User: The target is the transcription elongation factor GreA/GreB C-terminal domain-containing protein from a Chloroflexota bacterium.

Target sequence: MARRGTSGQPRSHICGGLPVTESKDMVRVGSRVCVNDADGPVEFSIVVPAEADVAEARVSAESPLGRALLGRHVGDEVRYRAPGGVLAVTVVEVHG

Starting minibinder: SNLMLRLRIPLVNDKGERREVEVDVLEKYLEEAVRRGTRLVKANYPADWTFRVTVEPIGEAPPQ

All structures and binding effects here are predicted, not measured.

What does the binder swap A43M do?

Advisor: It brings a large predicted loss. A43, on the binder's helix, rests against target L65 and hydrogen-bonds through its backbone to target S63 and L65. With methionine, no reliable bound arrangement emerges, suggesting that the helix lies too close to the target for a long side chain.

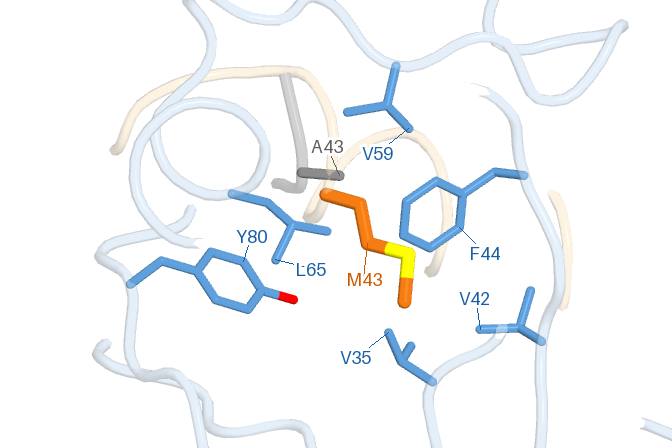
A43M near target V59, L65 and Y80, with the old side chain gray, the new one orange and target residues blue. Here and below, any dashes link polar atoms that lie close in one sampled model; the text counts only contacts that most of the models share.

User: What about R35G+R39K+A47I?

Advisor: This mutant shows a predicted loss. In the baseline, still the starting design, helix residue R39 forms a salt bridge with target D37 and hydrogen-bonds to the target backbone at D39, G40 and P41. Binder R35 and loop residue A47 only graze the target. Lysine keeps the charge but may not reproduce arginine's hydrogen bonds, though the mutant's placement is uncertain and any of the swaps could be responsible.

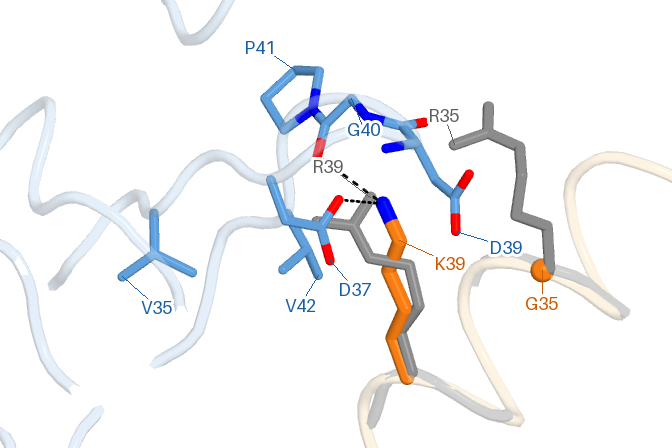
R39K and R35G beside target D37, D39, G40 and P41.

User: And R39Y+A47V?

Advisor: The predicted loss is large, and the binder has no dependable placement. Tyrosine cannot keep binder R39's salt bridge to target D37, while valine adds bulk near target R81, A82 and P83. Their effects cannot be separated.

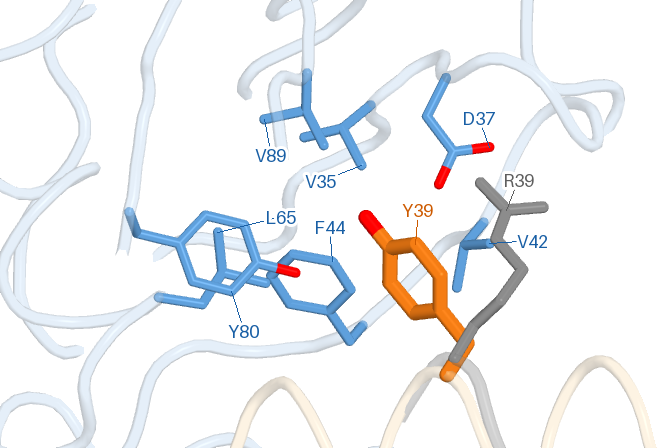
R39Y among target D37, V42 and F44.

User: How does R35Y+A43E fare?

Advisor: It gives a large predicted loss. Binder R35 only brushes target D39, whereas A43 sits against the hydrophobic target L65. A larger, charged residue there is a plausible cause, but there is no trustworthy complex to inspect, and the tyrosine may contribute.

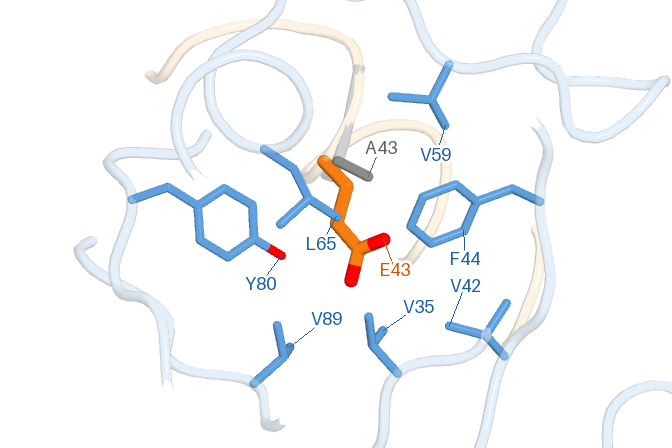
A43E laid onto the earlier design's pose, near target V59, L65 and Y80.

User: What happens with G37H?

Advisor: A predicted gain makes this the new baseline. Binder G37, on the helix, hardly reaches target V54, while histidine packs against it. The added contact probably helps, and replacing flexible glycine may also steady the helix.

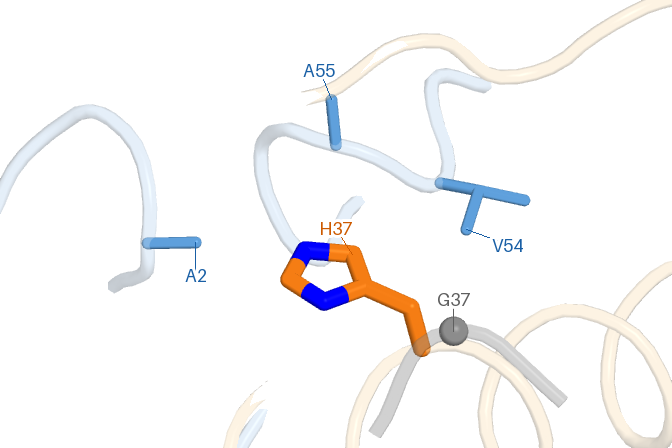
G37H next to target V54 and A55.

User: What about D24Q+E31K+R39M?

Advisor: The result is a large predicted gain, and all three swaps join the baseline. Binder M39 keeps contact with target V42 but gives up arginine's salt bridge and hydrogen bonds. The binder shifts, and its R35 now hydrogen-bonds to the target backbone at G40 and P41, apparently taking over part of the polar role. Binder positions 24, on a strand, and 31, on the helix, have no lasting target contact before or after. No single swap can be credited.

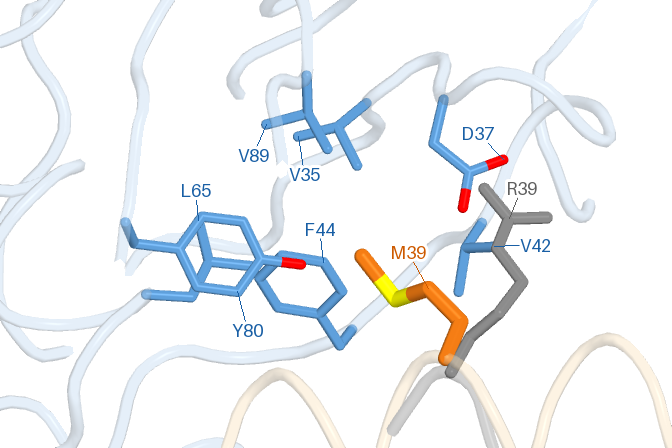
R39M with target D37, V42 and F44.

User: And R36K+K42A?

Advisor: That pair produces a large predicted loss. On the binder's helix, position 36 stays peripheral, but A42 loses lysine's packing against target L87. Binder V41 also loses its packing on target V54, and binder N44 its hydrogen bond to target R58. A new salt bridge from binder R35 to target D37 apparently cannot compensate.

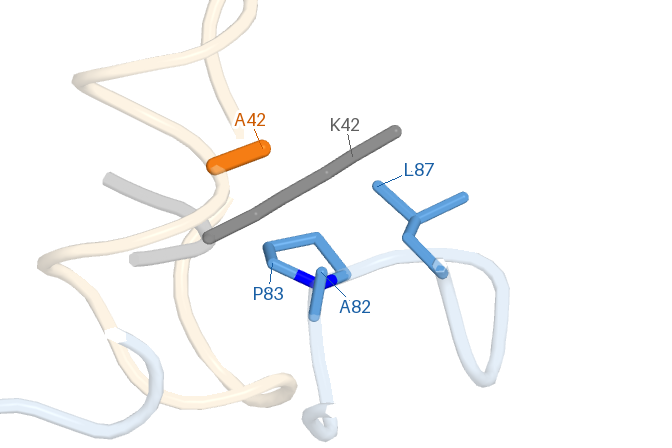
K42A near target A82, P83 and L87.

User: What does A43T do?

Advisor: It causes a large predicted loss, leaving no convincing complex. Threonine is only modestly larger than alanine, but it branches near the backbone and suits helices less well. It may prevent the close approach that lets binder A43 hydrogen-bond to target S63 and L65.

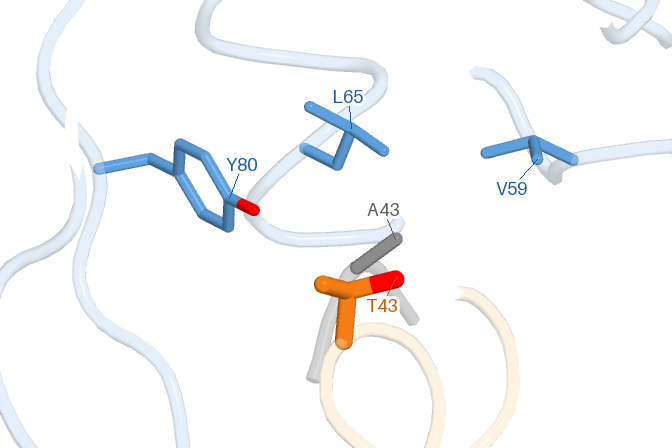
A43T beside target V59, L65 and Y80.

User: How about N44H+F51N?

Advisor: A large loss is predicted. On the binder's helix, H44 keeps asparagine's hydrogen bond to the backbone of target S60 but loses the one to R58. On a binder strand, N51 gives up phenylalanine's packing against target P83. Binder H37 also trades target V54 for A55, and binder A43 loses its bond to target S63. Either swap could drive the loss.

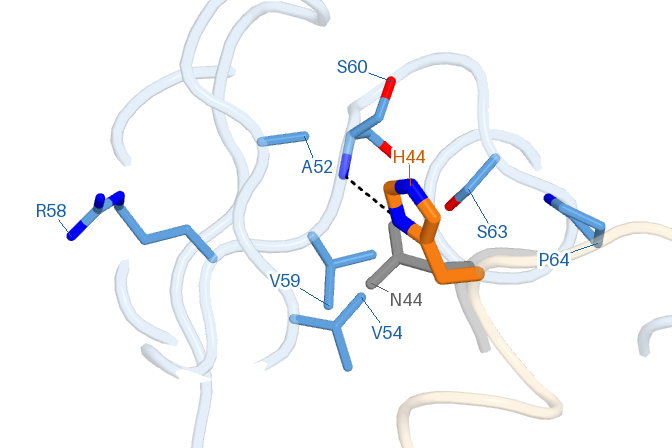
N44H among target V54, R58, S60 and S63.

User: What comes of H37S+A47L+F51M?

Advisor: This mutant suffers a large predicted loss and cannot be placed reliably. It removes the binder rings that lie against target V54 and P83 and enlarges a loop residue near target R81. Lost packing or crowding could each explain it.

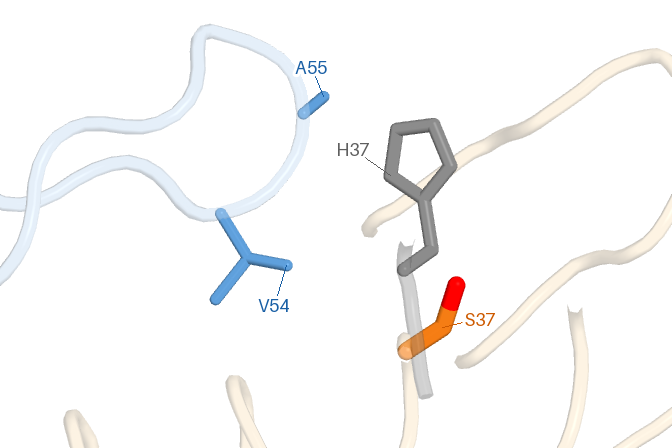
H37S beside target V54 and A55.

User: And Y45E?

Advisor: Here the predicted loss is large. Binder Y45, in the loop, lightly touches target V54, P64, R81, A82 and P83, while glutamate skims only the prolines. Binder N44 also loses its hydrogen bond to target R58. Such light contacts hardly explain the size of the effect, so perhaps the ring supports the loop's shape.

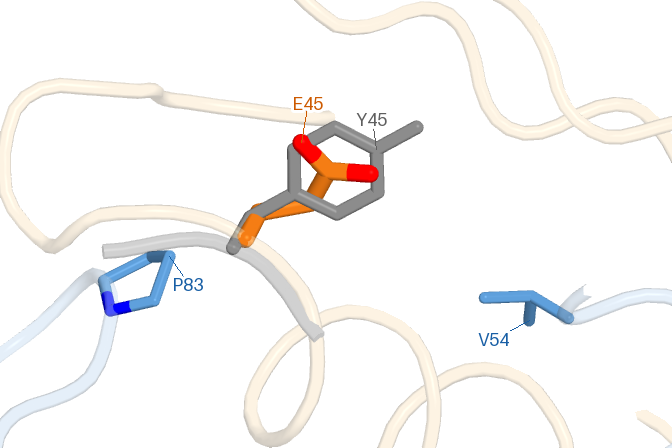
Y45E with target V54 and P83.

User: What about E22I+R35G?

Advisor: It leads to a large predicted loss. Binder strand position 22 just grazes target A55 either way, but glycine erases binder R35's hydrogen bonds to the target backbone at D39, G40 and P41. That makes R35G the likelier cause, though it is not isolated.

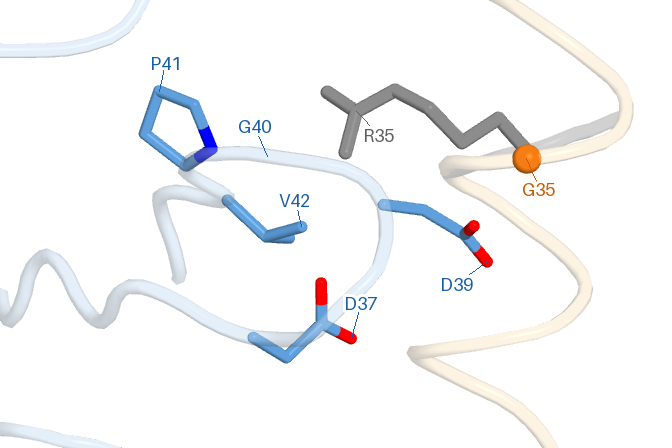
R35G facing target D39, G40 and P41.

User: How does R35W+R36W+A43V do?

Advisor: The prediction is a large loss, with no clear binding arrangement. Tryptophan replaces both the hydrogen-bonding binder R35 and the peripheral R36, while valine puts a branched side chain beside target L65. This fits the apparent crowding at binder position 43, without singling it out.

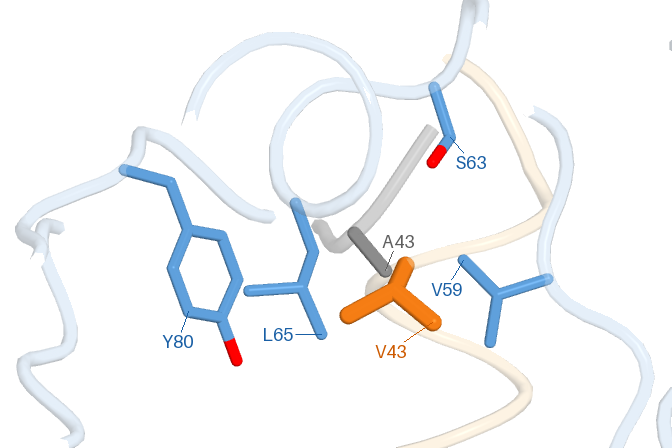
A43V near target V59, S63, L65 and Y80.

User: What does K42F do?

Advisor: It yields a large predicted loss. Binder F42 keeps lysine's contact with target L87 and adds target A82 and P83, and binder R35 gains a salt bridge to target D37. However, binder H37 no longer packs against target V54. The ring may disturb how the helix sits, although the contacts do not fully explain the loss.

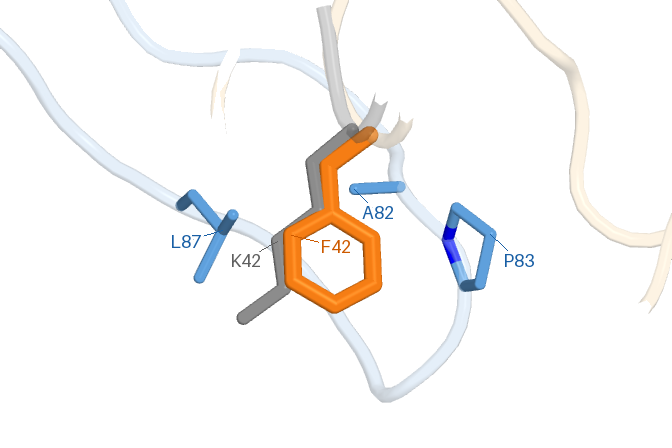
K42F alongside target A82, P83 and L87.

User: And E22Q+N44E?

Advisor: This is a predicted gain, so both swaps enter the baseline. Binder position 22 still only brushes target A55. Binder E44 keeps the contact with target V54 and the hydrogen bond to the S60 backbone, but drops target V59 and R58. Binder P46 regains its packing on target P64, while binder V41 loosens from target V54. These mixed changes offer no clear reason for the gain.

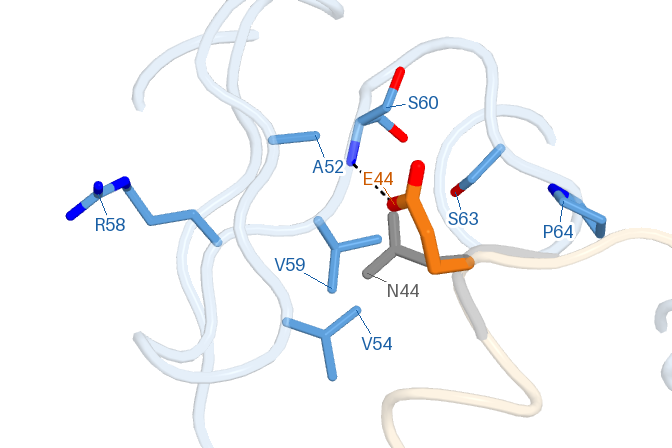
N44E among target V54, R58, V59 and S60.

User: What happens with Q24D+R36L+V41A?

Advisor: A large predicted loss follows, and the binder's position becomes uncertain. Binder Q24 has no stable target contact, and R36 and V41 only skim target V42 and V54, respectively. Direct contacts explain little, so the swaps may affect the binder's own fold.

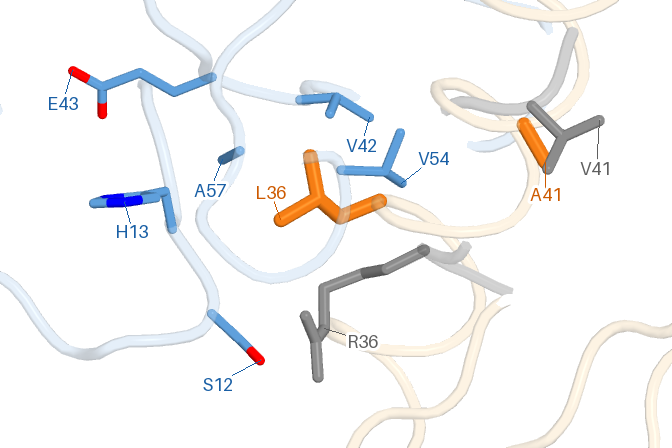
R36L and V41A near target V42, E43, V54 and A57.

User: How about P46V+A47K?

Advisor: The mutant takes a large predicted loss, with no credible docking. Binder P46 rests on target P64, and its rigid ring may shape the loop. Lysine in place of binder A47 also brings a positive charge near target R81. Either change could hurt.

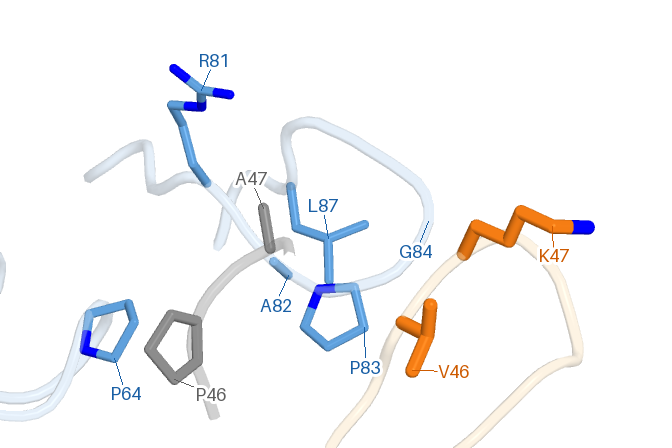
A47K and P46V laid onto the earlier design's pose, near target P64, R81 and P83.

User: And K42L+A47W?

Advisor: Together they give a large predicted loss. Binder W47 packs against target P64, R81, A82 and P83, well beyond alanine's reach, and binder position 42 trades target L87 for P83. Other contacts appear too, but binder A43 loses its hydrogen bonds to target S63 and L65, and binder L40 leaves target V42. The new packing seems to come at the expense of the central helix contacts.

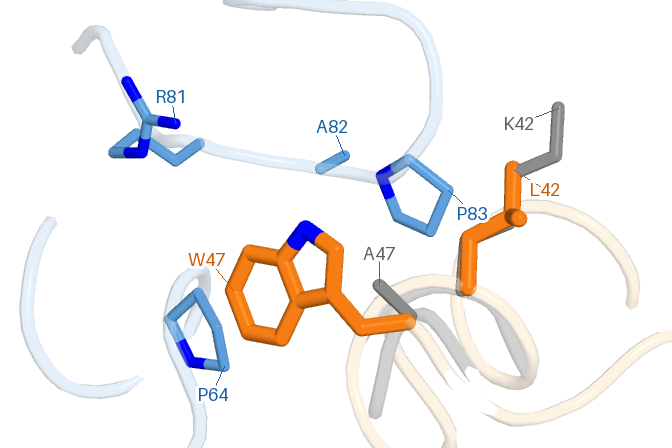
A47W and K42L near target P64, R81, A82 and P83, with the old binder laid onto the new pose.

User: What does F51Y do?

Advisor: Predicted binding is essentially unchanged, and the baseline keeps F51. Either ring lies against target P83, so the added hydroxyl appears to make little difference.

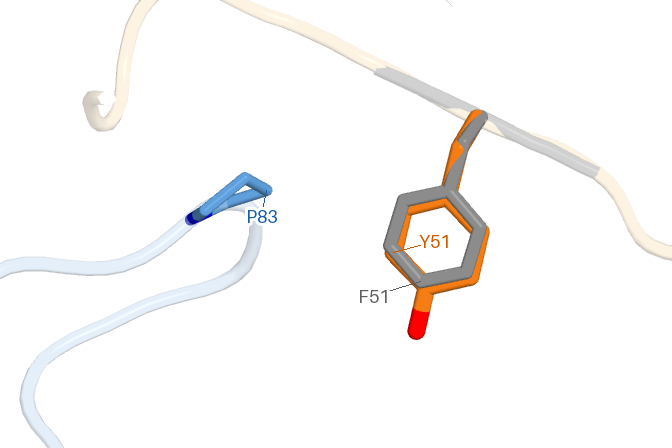
F51Y beside target P83.

User: Which design is best overall?

Advisor: It is the one carrying E22Q+D24Q+E31K+G37H+R39M+N44E, with a confidently modelled interface and a large predicted gain over the start.

Final sequence: SNLMLRLRIPLVNDKGERREVQVQVLEKYLKEAVRRHTMLVKAEYPADWTFRVTVEPIGEAPPQ

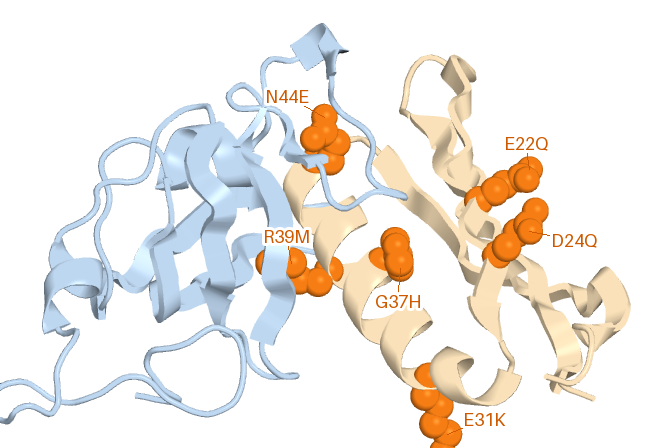
The final complex, with the target pale blue, the binder pale orange and side chains that differ from the start as orange spheres.

User: What does this target want from a binder?

Advisor: The predictions favor a helix seated closely on a hydrophobic surface and held by hydrogen bonds to the target backbone. On that helix they favor a small A43 against target L65, nonpolar M39 and L40 on target V42, and H37 on target V54, with L40 also covering target F44 and A57. Binder R35 bonds to the target backbone from D39 to P41, binder E44 bonds to that of S60, and binder K42 reaches target L87. Support for M39 and E44 comes only from combined swaps.

Around the helix, binder V21 and V23 cover target A55, binder P46 meets target P64, and either phenylalanine or tyrosine at binder position 51 suits target P83. Binder Y45 appears worth keeping despite its light contacts.

The predictions disfavor enlarging binder A43, putting phenylalanine at 42 or putting glutamate at 45. Combined swaps also caution against replacing binder R35 or enlarging A47. Extra packing or a salt bridge to target D37 does not ensure a predicted gain, particularly when the helix gives up existing contacts in exchange.